Side-chain edits to a minibinder against a Streptomyces cupin

The binder covered a patch of strands and loops, together with a short helical stretch, on a cupin type-2 domain-containing protein from Streptomyces. Much of this surface was nonpolar, with histidines and an aspartate among its polar features.

Target sequence: MPVIRTSEAVTHEMHGARFVSYATTRTGSKELCAWRGEIPAGTKAPVHTVSREEILHLLDGELLITLDGRTDRIAAGDTVVVNPGATLRIENPTDRTAVTWVTTSTGLEAELADGTRIAPPWAQ

Starting binder, 77 residues: GAEEERNLDEASRLAKEAEAEAEEARQANGGRPVPARKLNFAFFLYVYIAFYYLDNLVDPRNPGAQEVRRRLLALLQ

The binder's second helix lay across the patch, contacting target residues from H12 to A17, T43 to P46 and L112 to W122, while its first helix passed near target D114. All structures and binding effects described here were computed, and none was measured. Each variant was made from the best design so far, called the current lead, and compared with it. Edits always refer to binder residues.

1. L45M replaced a second-helix leucine that sat against target M14, P46 and W122. Predicted binding was reduced, and the variant could not be placed reliably on the target. Methionine is also nonpolar, so its greater flexibility or its lack of a branch may have been the drawback. The starting design remained the current lead.

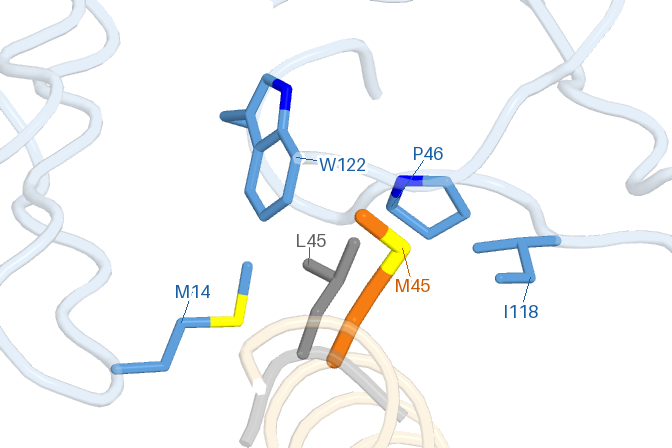
The L45M edit, with the old side chain in gray, the new one in orange, and target M14, P46, I118 and W122 in blue. Throughout, dashed lines are the polar contacts of just the one model drawn; the discussion ignores those that don't recur across predictions.

2. Y46D put a short acidic side chain in place of the neighboring tyrosine, which rested on target L112. The variant scored far below the current lead and was set aside. Its bound position was uncertain, but a plausible reason is that aspartate gave up a broad packing surface and brought a charge next to a nonpolar part of the target.

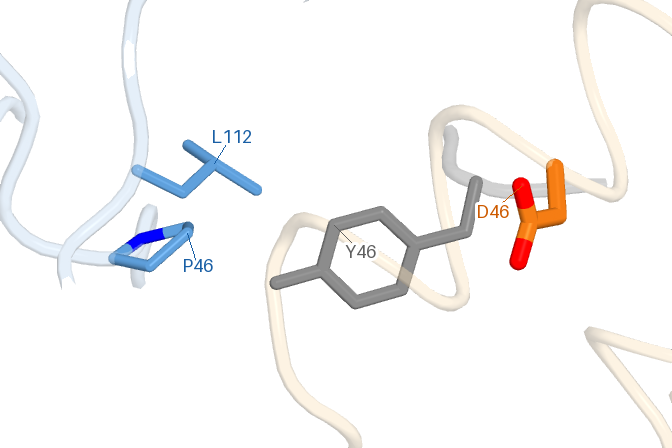
Y46D beside target P46 and L112.

3. L14N+Y46W changed both helices. Binder L14, in the first, only grazed target T116 and I118, while binder Y46 lay against target L112. The pair was computed to be highly unfavorable and was dropped. No dependable model of the complex emerged. Asparagine tends to destabilize helices and tryptophan may have been too bulky, but their effects could not be separated.

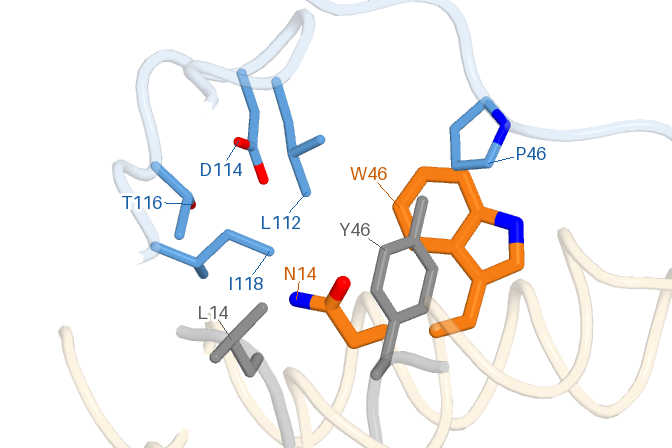
L14N+Y46W with target P46, L112, D114, T116 and I118.

4. Y48W enlarged a second-helix tyrosine that hydrogen-bonded to target H12 and lay against both H12 and M14. The edit was predicted to weaken binding, so the tyrosine stayed. The new contacts could not be assigned with confidence. Tryptophan keeps an aromatic face but lacks the hydroxyl, which suggests that this site suited tyrosine's combination of a ring and a well-placed polar tip.

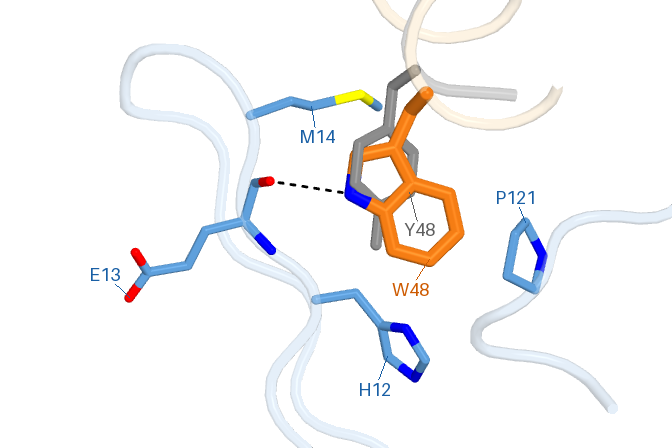
Y48W near target H12, E13, M14 and P121.

5. E17L exchanged a first-helix glutamate, which lay close to the likewise negative target D114, for leucine. Predicted binding was greatly improved, and this variant became the current lead. The leucine settled against target D114. The gain probably came from replacing charge repulsion with a neutral contact, using a side chain that is also well suited to a helix.

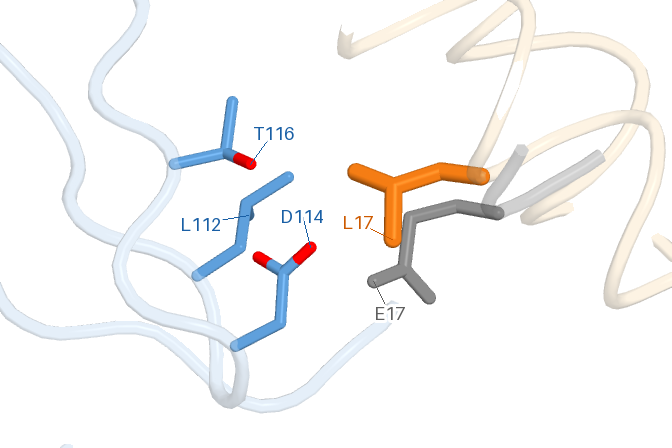
E17L with target L112, D114 and T116.

6. Y53W altered a second-helix tyrosine that formed a hydrogen bond to the backbone of target A119. It scored below the current lead and was not kept. Tryptophan still touched target A119 but made no such bond, and binder L17 lost its contact with target D114. The larger ring apparently could not compensate for those losses.

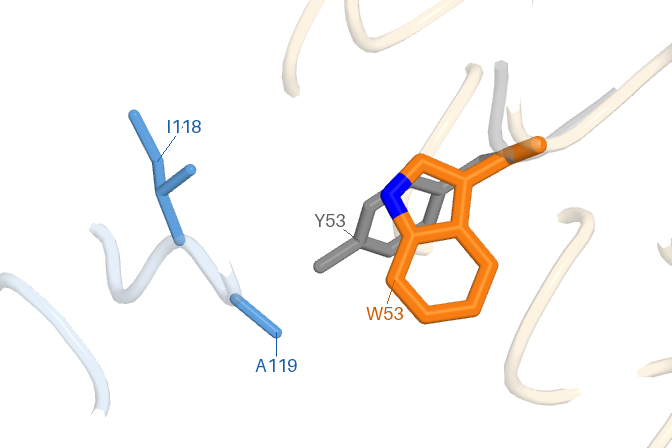
Y53W next to target I118 and A119.

7. Y48E+Y52W replaced two second-helix tyrosines: Y48, which engaged target H12 and M14, and Y52, which leaned on target P121. Together the edits were computed to be unfavorable, leaving the current lead in place. Binder E48 still touched target M14 but lost both the hydrogen bond and the packing with H12, while binder W52 reached target P121 and Q124. Losing target H12 was a likely cost, although neither edit was tested alone.

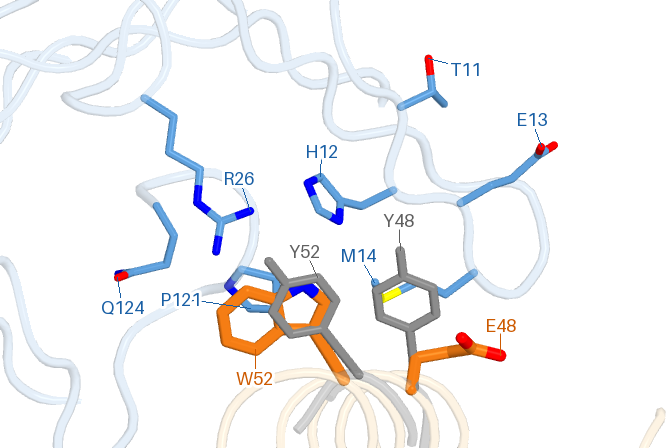
Y48E+Y52W among target residues including H12, M14, P121 and Q124.

8. I49K introduced lysine where a second-helix isoleucine nestled against target I118 and P121. Predicted binding was sharply reduced, and isoleucine was retained. The variant had no convincing bound arrangement. Burying a charge is costly without an opposite charge or hydrogen-bond partners, and these two nonpolar neighbors presumably offered lysine little in exchange for its water.

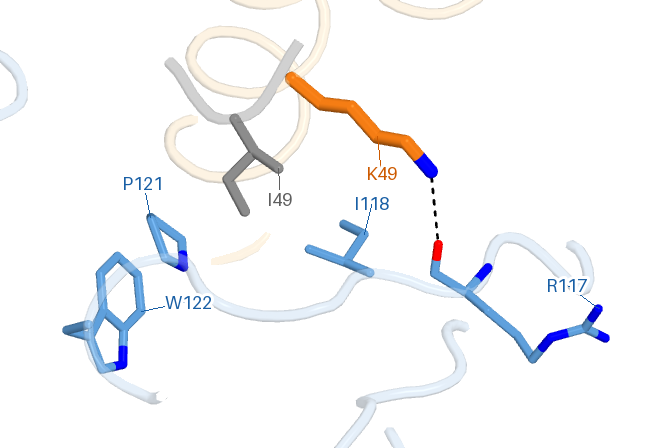
I49K with target R117, I118, P121 and W122.

9. A42E lengthened and charged a small second-helix residue in contact with target P46. This edit was predicted to weaken binding and was not carried forward. Glutamate still met the proline, but contacts shifted elsewhere. Binder R13 traded packing on target T116 for a hydrogen bond to the backbone of target R117, and binder Y46 gained target T116 and I118. Meanwhile, binder L14 and L17 lost touch with target I118 and D114, respectively. Accommodating glutamate may have nudged the binder into a poorer fit despite the added contacts.

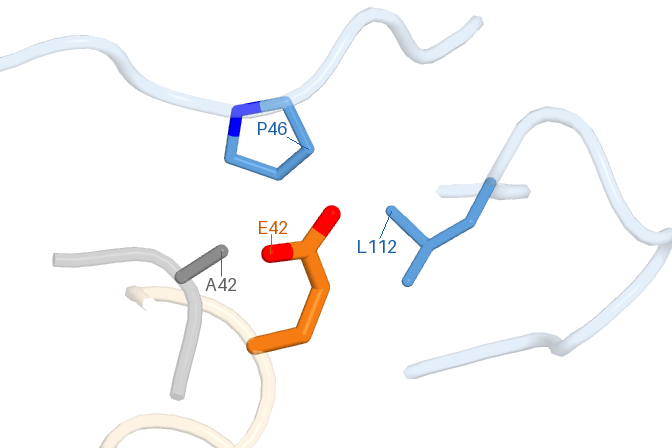
A42E beside target P46 and L112.

10. E10M replaced a first-helix glutamate that only brushed target T116 and R117. The variant scored above the current lead and took its place, now carrying E10M+E17L. Methionine made contact with target I118. That nonpolar contact may have helped, as may simply removing a charge from the rim of the interface.

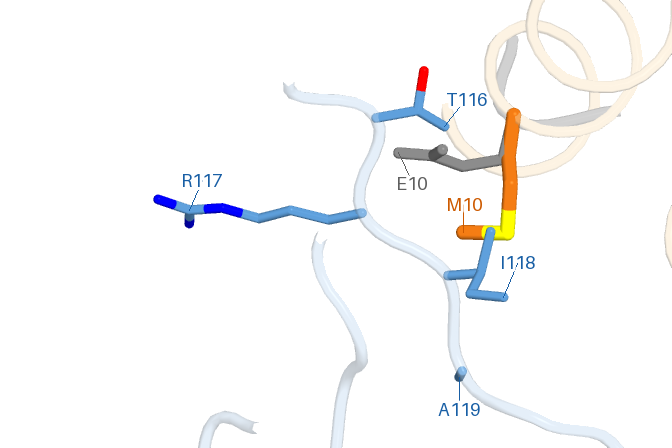
E10M near target T116, R117, I118 and A119.

11. L45F put an aromatic ring in place of the leucine that met target M14, P46 and W122. Predicted binding was essentially unchanged, and leucine stayed. Phenylalanine preserved those contacts and also reached target I118. Taken with L45M, this suggests that the site accepted a branched or aromatic side chain more readily than a flexible one, with no reward for extra size.

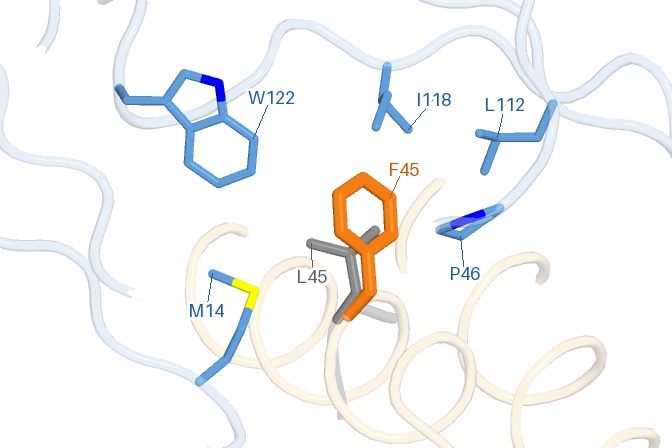
L45F with target M14, P46, L112, I118 and W122.

12. Y52I swapped the tyrosine lying on target P121 for a shorter, branched side chain. The edit was computed to be strongly unfavorable and was discarded. Isoleucine still touched the proline, but binder L45 lost contact with target M14. Aromatic faces often stack well on proline rings, and such a face may have helped to seat the rest of the helix.

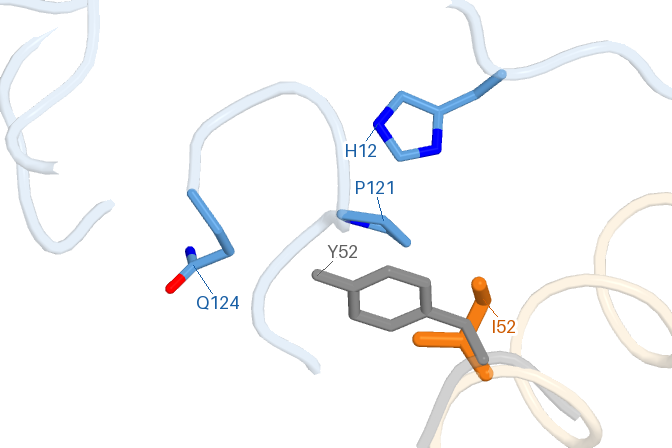
Y52I alongside target H12, P121 and Q124.

13. R13K exchanged one positive side chain for another at a first-helix position touching target T116. The variant scored about level with the current lead, which was retained. Lysine made the same contact, so the particular shape of arginine's charged group seemed to matter little.

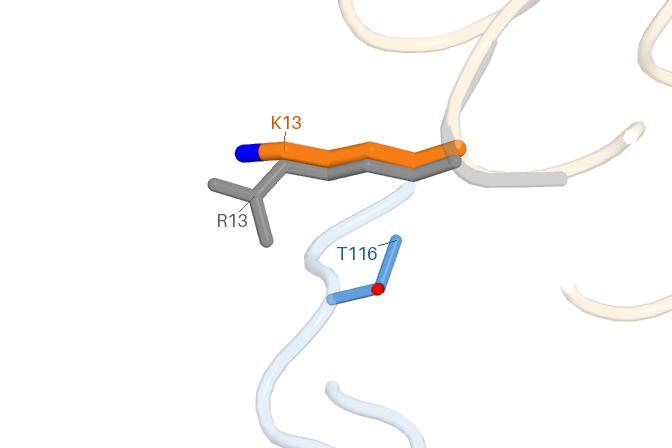
R13K next to target T116.

14. M10T+Y52W changed the methionine that contacted target I118 and the tyrosine that rested on target P121. Predicted binding was improved, and both edits passed into the current lead alongside E17L. Threonine only skimmed target T116, R117 and I118, whereas tryptophan spanned target P121 and Q124. Binder Y48 also gained contact with target P121, and binder I49 with target I118. The broader ring is a plausible source of the gain, which would imply that Y48E outweighed it in variant 7. Y52W was never tested alone, however, so the credit belongs to the pair.

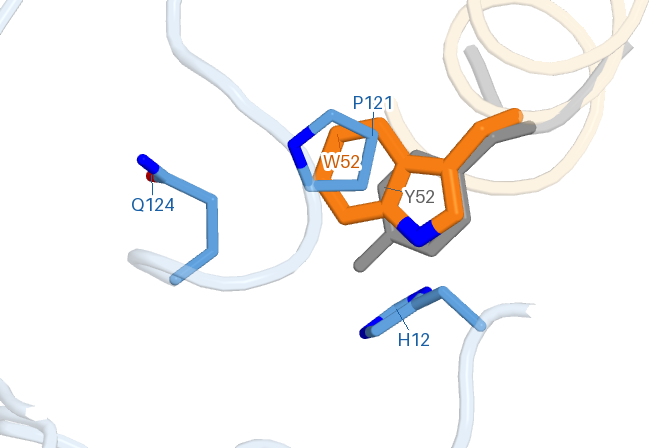
Y52W with target H12, P121 and Q124.

15. R13G+F44Y removed the first-helix side chain touching target T116 and added a hydroxyl to the second-helix ring lying against target H15. The pair left predicted binding about the same and was not adopted. Glycine had only glancing contact with target D114 and T116, while tyrosine stayed against target H15. Both positions appeared tolerant, though opposing effects could have canceled out.

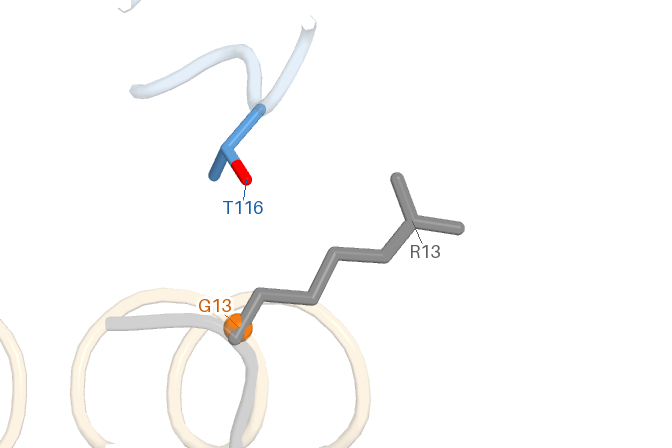
R13G beside target T116.

16. Y46I+W52M replaced two second-helix aromatics: Y46, by now against target P46 and L112, and W52, against target P121 and Q124. The variant scored far below the current lead. Isoleucine held no consistent contact with the target, and methionine kept only target P121. New contacts from binder L14 to target T116 and from binder Y53 to target I118 evidently did not compensate. Either edit could have been responsible, since earlier variants that lost a ring at either position also fared very poorly.

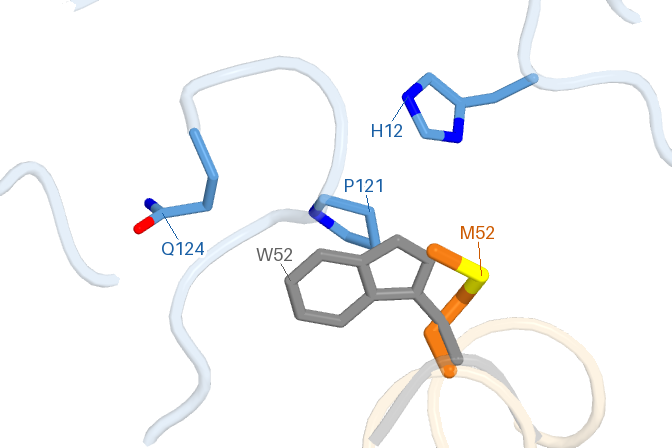
W52M near target H12, P121 and Q124.

The best design overall was variant 14, which differed from the start by E10T+E17L+Y52W. Its predicted binding was greatly improved over the starting design, and its interface was modeled with confidence.

Final binder sequence: GAEEERNLDTASRLAKLAEAEAEEARQANGGRPVPARKLNFAFFLYVYIAFWYLDNLVDPRNPGAQEVRRRLLALLQ

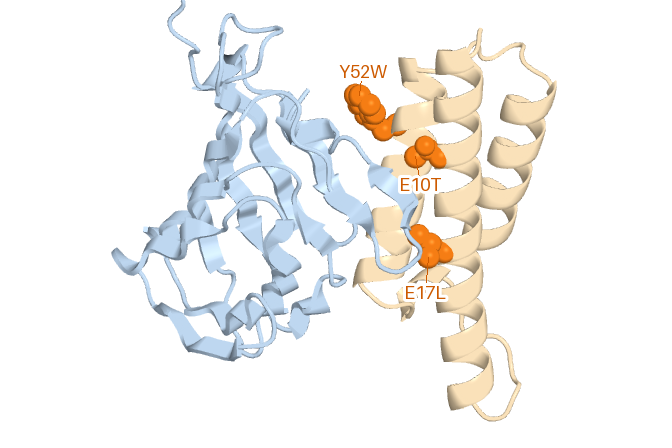
The whole final complex, with the target in pale blue, the binder in pale orange and the side chains that differ from the start as orange spheres.

For this target, the predictions favored a binder whose second helix presented a largely nonpolar, aromatic face. Binder F41, which was never varied, covered target M14, A17, T43, A45 and P46, and a ring at binder position 44 met target H15. The preferred side chains nearby were a small alanine at 42 against target P46, leucine or phenylalanine at 45 against target M14, P46 and W122, and isoleucine at 49 against target I118 and P121. Tyrosine was favored at binder position 46 for packing, and at 48 and 53, where it hydrogen-bonded to target H12 and the backbone of target A119. Binder position 52 called for an aromatic ring over target P121, with tryptophan in the best design.

On the first helix, the predictions favored uncharged residues over glutamate at position 10 and especially at 17, beside target D114, while position 13 was permissive. They argued against placing charges on the second helix's contact face, trading the rings at 46 and 52 for smaller nonaromatic side chains, and giving up a tyrosine's hydrogen bond for the extra bulk of tryptophan.